# Shaping a nanobody against a STAS/SEC14 domain protein

A phenylalanine on a β-strand marks the site studied here, alongside a loop proline and a short acidic stretch. The target is a STAS/SEC14 domain-containing protein from Flavobacteriaceae, possibly just one domain of it, and the binder is a nanobody (VHH).

Target sequence: MFQSLKNSPFYKEAFNQLSYSFGTFYLFPGFVVAEINEGVVFSWEDHGKTVTEDIGNLYDENGEGLIYITNRVHNYSVNPIGWLQFYKSKYKLKAYVIVTYSKKGYSNTLLEKLFMSANIYRFTALEKAIEWAKKECLVSTSN

Starting nanobody: EVQLVESGGGVVQPGGSLRLSCVASRIDYRLKAMAWYRQTPGNQRDWLATISRKGYTTYADSVKGRFTVSRDNAKNTVYLQMNSLRPEDTALYYCRDIVKAYWGQGTLVTVSS

Predicted structure:
């Protein structure tokens, strides 16, 4: 079984990849898979704003129709107030999908839930999260 | 409600070419980043190619080098030029917004020998 997207059969289906010093973002039609490096303290000012702007330009979208999959293969933390800044900047998400491989990995996400306005989904296998996202992306969007 | 309208499909011999077109049903809807998909019976739609409003393109490995996606923003139209067609390219072809799943009826491409 695979845990990282690069080692998965889905790697070749990404239409773009954004690589930063702090993590890698794989862009798919309708969803993004993010893998943040070990030990990063992810914040809006240092990481999130730039990534969000880059992704928004590639999708021509503020994120309202986009599913964001955070594949937690490494332990990192998120400054959860960054989600407030994200929404204040008029960005949105269709869904926030968390893939974790341990209870500790999931526990690291609990503070984000206080600031996240999108529906949150949890998986313990990257394949299941991607298959779910693909089906969700094929469902017709309401106006 | 927006519906996308695909056209240009038909029957062609292997090695042949076709050019598909994609427009929106509403004249006031401006196409954004768009993608082409295809579907064979009993399967989900497969992604083929993407084009951003600025013309940045990406392709699935199965069609890279043979298919070219393009757009004419003045005509609010996206195209898929398909060259060197193979029997396995036989499918119903759809365009859609890269994010939002506005699906039309599709246009049928049959490659037969």
């Amino acid at each position: 079984m695979f845990q990282s997207l690069k080692n998965s059969p889905f790697y070749k289906e990404a239409f773009n990849q954004l690589s930063y010093s702090f993590g890698t973002f794989y862009l798919f039609p309708g969803f993004v898979v993010a893998e943040i490096n070990e030990g990063v303290v992810f914040s809006w000012e240092d990481h999130g704003k730039t990534v969000t702007e880059d992704i928004g330009n590639l999708y021509d979208e503020n994120g309202e129709g986009l599913i964001y999959i955070t594949n937690r293969v490494h332990n990192y933390s998120v400054n959860p107030i960054g989600w407030l800044q994200f929404y204040k900047s008029k960005y949105k998400l269709k869904a926030y999908v968390i893939v974790t491989y341990s209870k500790k990995g999931y526990s690291n996400t609990l503070l984000e839930k206080l600031f996240m306005s999108a529906n949150i989904y949890r998986f313990t296998a990257l394949e299941k999260a991607i298959e779910w996202a693909k089906k969700e992306c094929l469902v017709s969007t309401s106006n | 409600e927006v519906q996308l309208v695909e056209s240009g499909g038909g029957v062609v011999q292997p090695g042949g070419s076709l050019r598909l077109s994609c427009v929106a049903s509403r004249i006031d809807y401006r196409l954004k980043a768009m993608a082409w998909y295809r579907q064979t019976p009993g399967n989900q739609r497969d992604w083929l190619a993407t084009i951003s409003r600025k013309g940045y393109t990406t392709y699935a490995d199965s069609v890279k080098g043979r298919f070219t996606v393009s757009r004419d923003n003045a005509k609010n139209t996206v195209y898929l030029q398909m060259n060197s067609l193979r029997p396995e390219d036989t499918a119903l072809y759809y365009c859609r917004d890269i994010v939002k799943a506005y699906w039309g009826q599709g246009t049928l491409v049959t490659v037969s020998s």

All structures and outcomes here are computed, and none has been confirmed by experiment. Numbering runs sequentially along each chain rather than by an antibody scheme. Every swap is in the nanobody, and each variant is compared with its parent, the best design up to that point.

## I98W, K100N and A101L

In CDR3, I98 rests against the target's F15, P29 and Y59 and makes a backbone hydrogen bond with its G30. K100 grazes the target's E61, and A101 its C-terminal tail. What do these three swaps do?

They are predicted to impair binding severely, and no reliable complex emerges. Tryptophan may be too large for the space isoleucine fills, though the swaps cannot be judged separately. The starting design remains the parent.

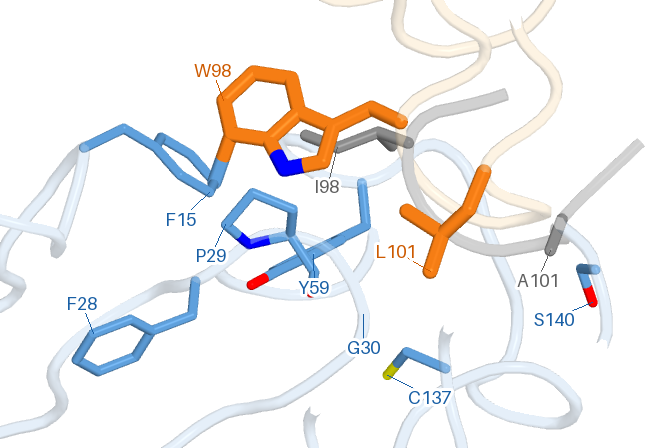
I98W and A101L are shown with the target's F15, P29, Y59 and C137, with old side chains gray, new ones orange and target residues blue. Only one of the repeated predictions is pictured each time, with dashes for its possible hydrogen bonds; only those that persist from model to model count as bonds in the text.

## K32R and A101L

K32 in CDR1 lies against the target's D60 and forms a salt bridge with its E61, while A101 only brushes the tail. How do arginine and leucine compare?

The pair is expected to enhance affinity greatly, and this variant becomes the parent. R32 keeps the salt bridge, and L101 nestles against the target's P29, C137 and L138. The nanobody shifts, gaining contacts with the target's N57, L58 and Y59, while its own W47, T58 and R96 lose earlier ones. Covering a hydrophobic patch plausibly helps, but arginine may share the credit.

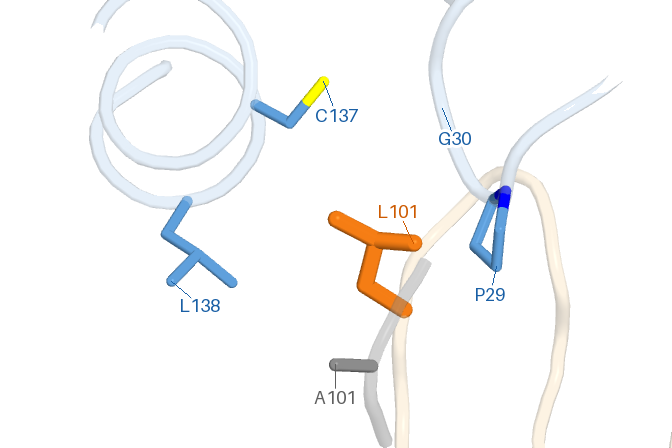
A101L is shown beside the target's P29, C137 and L138, with the old binder laid onto the new pose.

## R53K and V99D

R53 in CDR2 makes a backbone hydrogen bond to the target's D60, and V99 touches its Y59, E61, G65 and L66. What follows from lysine and aspartate here?

Affinity is expected to fall sharply, and the model cannot place the nanobody with confidence. Aspartate probably suffers from bringing negative charge to nonpolar groups and a glutamate. Neither swap is kept.

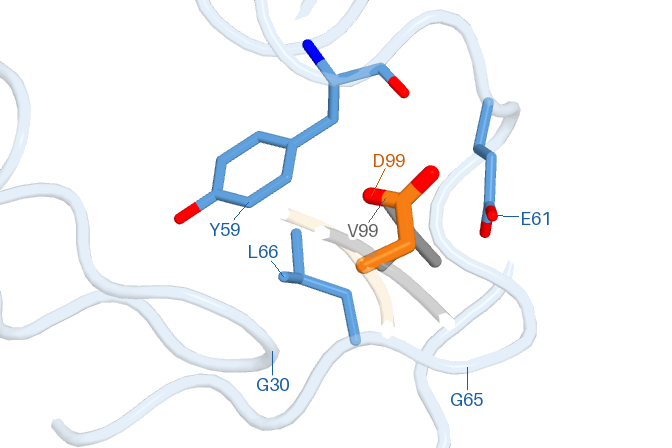
V99D is shown among the target's Y59, E61, G65 and L66.

## S52Y and I98F

S52 sits against the target's L58, and I98 lies among its F15, P29 and Y59. How do two aromatic rings fare?

They are predicted to impair binding heavily, leaving no dependable pose, so the parent stays. Either ring could crowd its neighbours. As with tryptophan, position 98 may suit a branched aliphatic shape better, even beside aromatic partners.

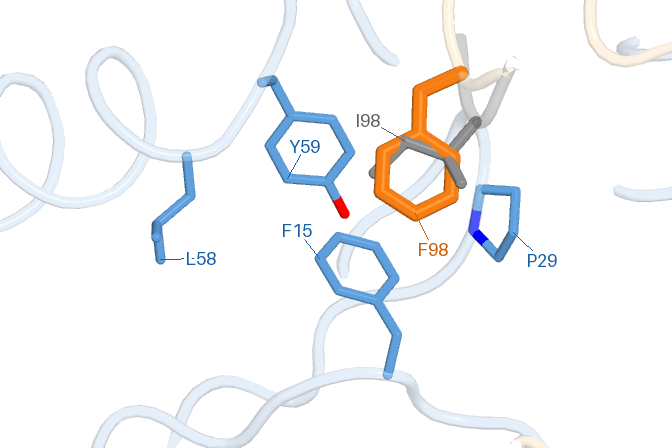
I98F is shown with the target's F15, P29 and Y59.

## R32F and Y56Q

R32 pairs with the target's E61, and Y56 in CDR2 leans on its N57 and L58. What happens when the ring at 56 goes and one appears at 32?

The variant is expected to reduce affinity greatly and is dropped. F32 touches the target's D60 but cannot form a salt bridge. Q56 retains only the L58 contact, and the nanobody's K54 loses its hydrogen bond to the target's N57. Losing charge complementarity is a likely contributor.

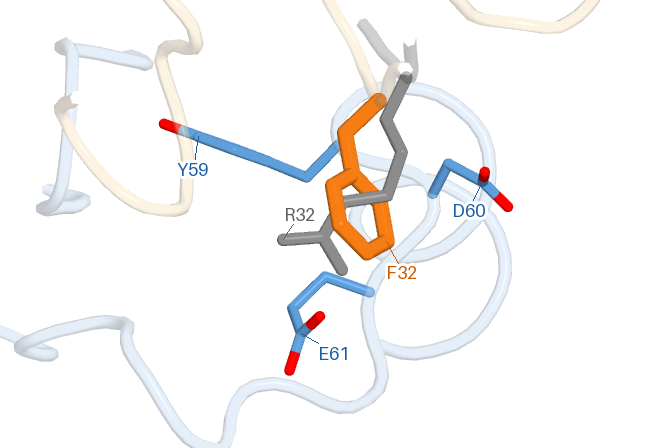
R32F is shown beside the target's D60 and E61.

## R32K and A33P

R32 supplies the salt bridge, while A33 touches the target's Y59 and hydrogen-bonds to its D60 through the backbone. What do lysine and proline change?

Binding is predicted to be badly impaired, with no trustworthy arrangement, and the parent stands. Lysine formed the bridge in the starting design, so proline is the stronger suspect: it has no backbone NH to donate to an aspartate.

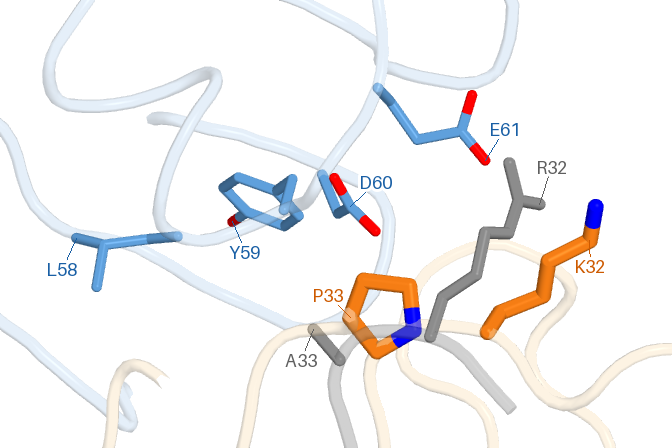
A33P and R32K are shown with the target's Y59, D60 and E61.

## S52M and L101A

S52 meets the target's L58, and L101 covers its P29, C137 and L138. What comes of lengthening one side chain and shortening the other?

A large loss of affinity is expected, and the pose becomes uncertain. Alanine presumably uncovers the hydrophobic patch. The starting design docked with alanine, however, so methionine may also fit poorly. Both are discarded.

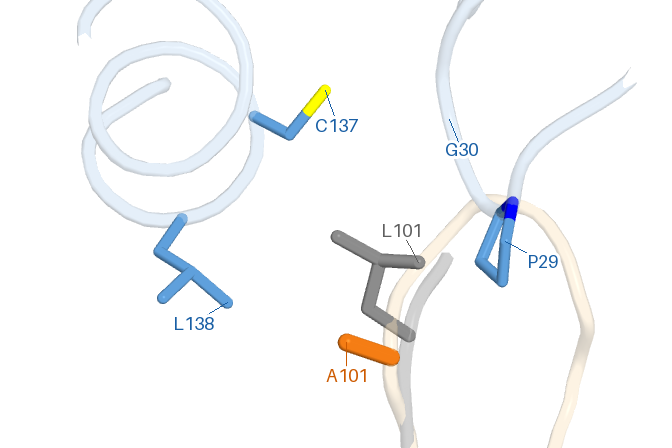
L101A is shown near the target's P29, C137 and L138, with the variant laid onto the earlier design's pose.

## K54I and R96S

K54 hydrogen-bonds to the target's N57, and R96 lies along its P29. How does the interface respond to isoleucine and serine?

The swaps are predicted to impair binding greatly, and no convincing complex forms. Isoleucine's side chain cannot hydrogen-bond, and serine is probably too short to reach the proline. The parent is unchanged.

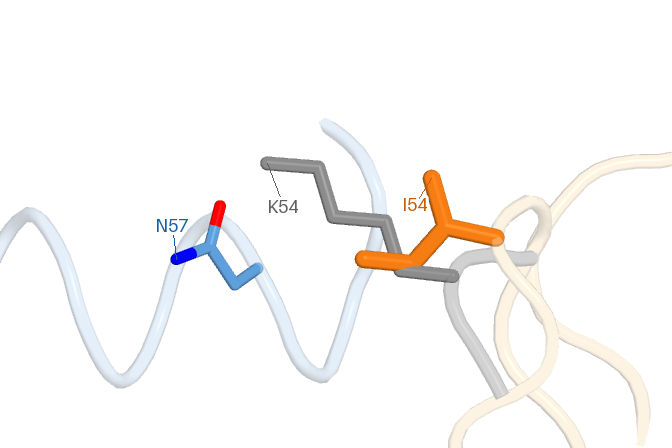
K54I is shown next to the target's N57.

## R30E and K100R

R30 in CDR1 has no consistent contact with the target, and K100 just brushes the target's S142. What is the effect of swapping these two?

This variant is predicted to improve binding and becomes the parent. Neither E30 nor R100 touches the target consistently, so the contacts do not explain the gain.

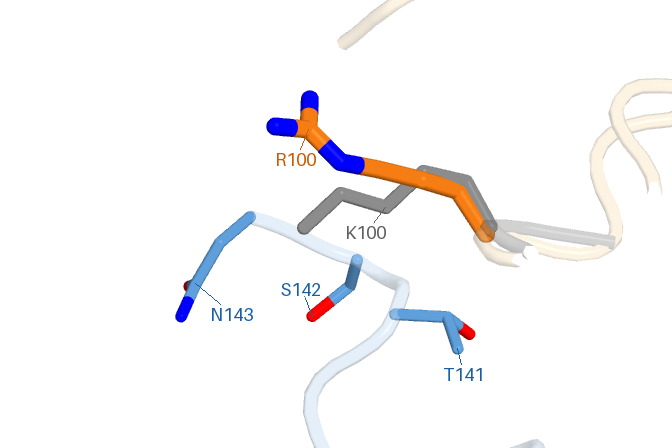
K100R is shown near the target's T141, S142 and N143.

## A33Y, V99P and L101V

A33 sits against the target's Y59 and D60, V99 against its Y59, E61, G65 and L66, and L101 against its P29, C137 and L138. How does this trio of swaps fare?

It is expected to reduce affinity drastically, with no reliable pose, and is set aside. Tyrosine may crowd the close backbone approach to D60, proline may distort CDR3, and valine has less reach than leucine.

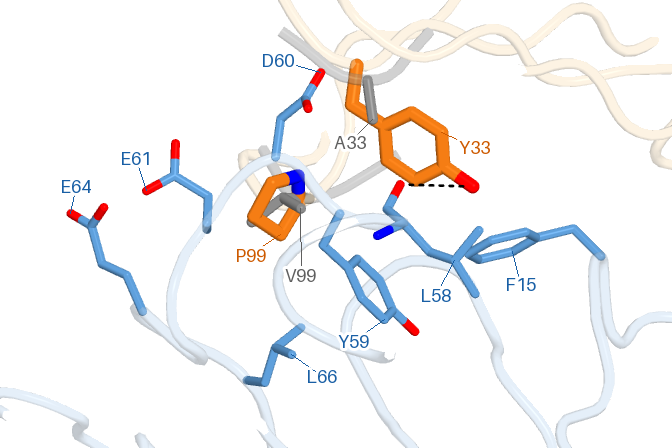
V99P and A33Y are shown with the target's Y59, D60, E61 and L66.

## S52N, G55L and T58N

S52 touches the target's L58, and G55 has no regular partner. T58 now hydrogen-bonds to the backbone of the target's F15 and touches its N16. What does reworking CDR2 do?

Together these swaps are expected to enhance affinity, and all three carry forward. N52 gains a hydrogen bond to the backbone of the target's N57, and N58 keeps the bond to F15. L55 makes no lasting contact, and the nanobody's Y56 lets go of N57. The added bond is a plausible cause, though no swap is tested alone.

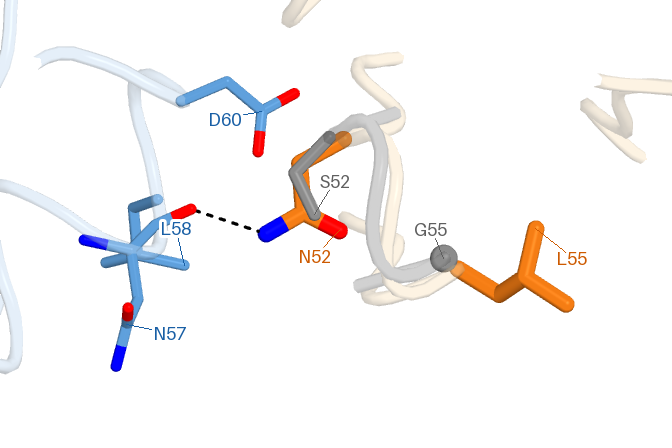
S52N and G55L are shown near the target's N57, L58 and D60.

## N58T and R100N

N58 bonds to the backbone of the target's F15, and R100 skims its E64. What happens with threonine restored and asparagine at 100?

Binding is predicted to be greatly impaired, so the parent stays. T58 keeps the hydrogen bond and adds contact with the target's N16, while N100 has no stable partner. The contacts explain little, although positive charge near E64 may matter.

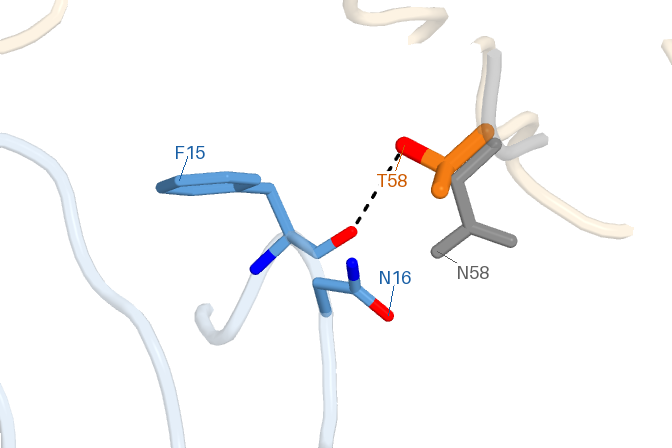
N58T is shown beside the target's F15 and N16.

## K54R, R96W and L101E

K54 now only grazes the target's N57. R96 and L101 both touch its P29, and L101 also reaches its C137 and L138. What do these swaps bring?

They are expected to reduce affinity sharply and are not kept. Yet new contacts appear: R54 hydrogen-bonds to the target's N57, E101 to its G30 backbone, and the nanobody's Y37 to the target's E13 backbone. W96 still touches P29. E101 loses L138, and placing a charge on this nonpolar patch may cost more than the new bonds return.

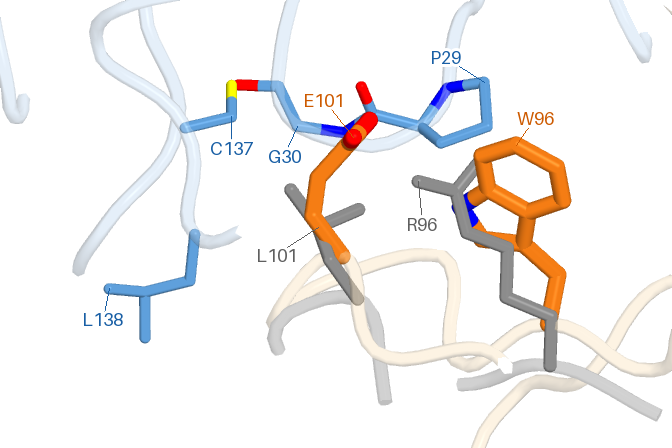
L101E and R96W are shown with the target's P29, G30, C137 and L138.

## N58Q and R100N

The parent's N58 bonds to the target's F15 backbone, and its R100 passes lightly by the target's E64. How does a longer amide at 58 fare alongside asparagine at 100?

The pair is predicted to impair binding greatly and is dropped. Q58 touches the target's N16 but loses the hydrogen bond, and N100 grazes its T141. Since the threonine variant keeps that bond and also falls far behind, the shared R100N may be responsible.

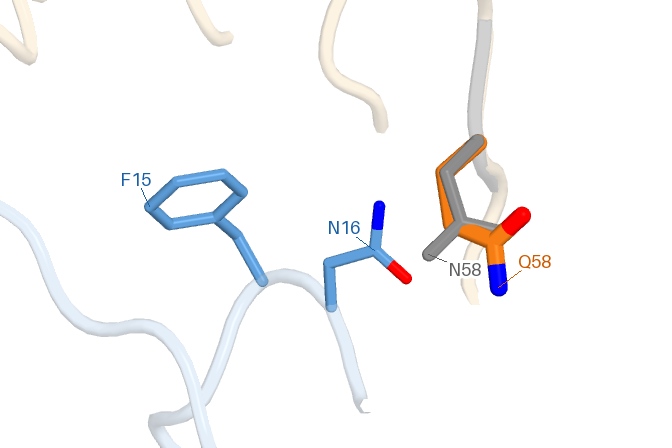
N58Q is shown beside the target's F15 and N16.

## N52T, K54P and Y56D

N52 bonds to the backbone of the target's N57, while K54 and Y56 lightly touch its N57 and L58, respectively. What results from changing all three?

Affinity is expected to drop steeply, and the parent stands. T52 and D56 both contact the target's L58, and P54 brushes its D60. The N57 hydrogen bond disappears, and the nanobody's A33 loses its packing against D60. Proline may also reshape the loop.

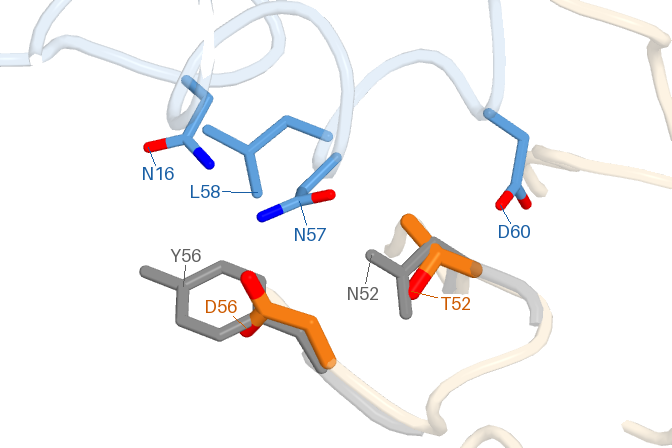
N52T and Y56D are shown with the target's N57, L58 and D60.

## N52Q and R53G

N52 bonds to the target's N57 backbone, and R53 rests on its D60 while making a backbone hydrogen bond to it. What do glutamine and glycine do?

They are predicted to impair binding severely, with no credible pose, and neither is kept. Glutamine may overshoot its partner, while glycine loosens the loop and removes a positive charge beside an aspartate.

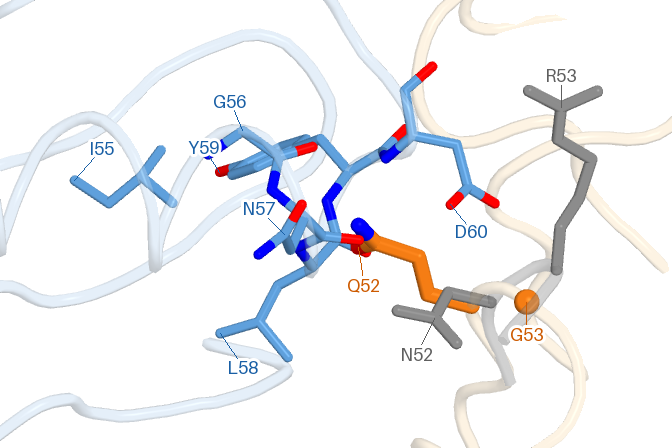
N52Q and R53G are shown near the target's N57 and D60, with the variant laid onto the earlier design's pose.

## The best design

The best design carries R30E, K32R, S52N, G55L, T58N, K100R and A101L. Its interface is modelled with confidence, and it is predicted to bind far better than the starting nanobody.

Final sequence: EVQLVESGGGVVQPGGSLRLSCVASRIDYELRAMAWYRQTPGNQRDWLATINRKLYTNYADSVKGRFTVSRDNAKNTVYLQMNSLRPEDTALYYCRDIVRLYWGQGTLVTVSS

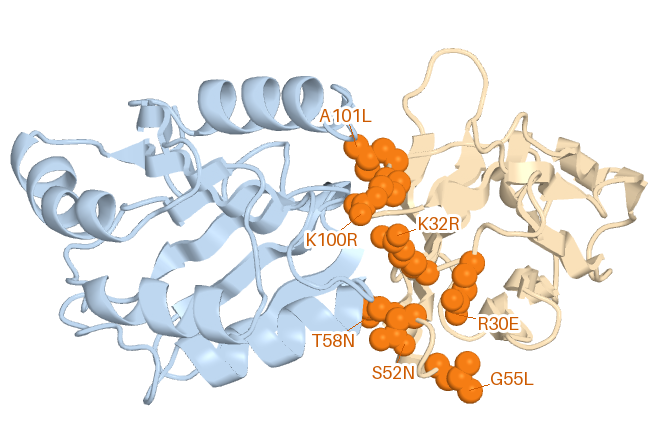
The whole final complex is shown with the target pale blue, the binder pale orange and side chains that differ from the start as orange spheres.

## What this target wants

Every variant combines swaps, so these preferences are inferences.

The predictions favor aliphatic side chains in CDR3: I98 among the target's F15, P29 and Y59, V99 against its Y59 and E61, and L101 over its P29, C137 and L138. The nanobody's W47 and T50 also cover F15, and its R96 lies along P29.

At the target's acidic D60 and E61, they favor arginine at binder positions 32 and 53, with a small residue at 33 whose backbone can hydrogen-bond. Asparagines at 52 and 58 suit the target's backbone at N57 and F15. Arginine at 100 is also favored, for unclear reasons.

The predictions disfavor aromatics at 98, acids at 99 or 101, smaller residues at 101, proline at 33, 54 or 99, long or bulky side chains at 52, and loss of positive charge at 32, 53 or 100.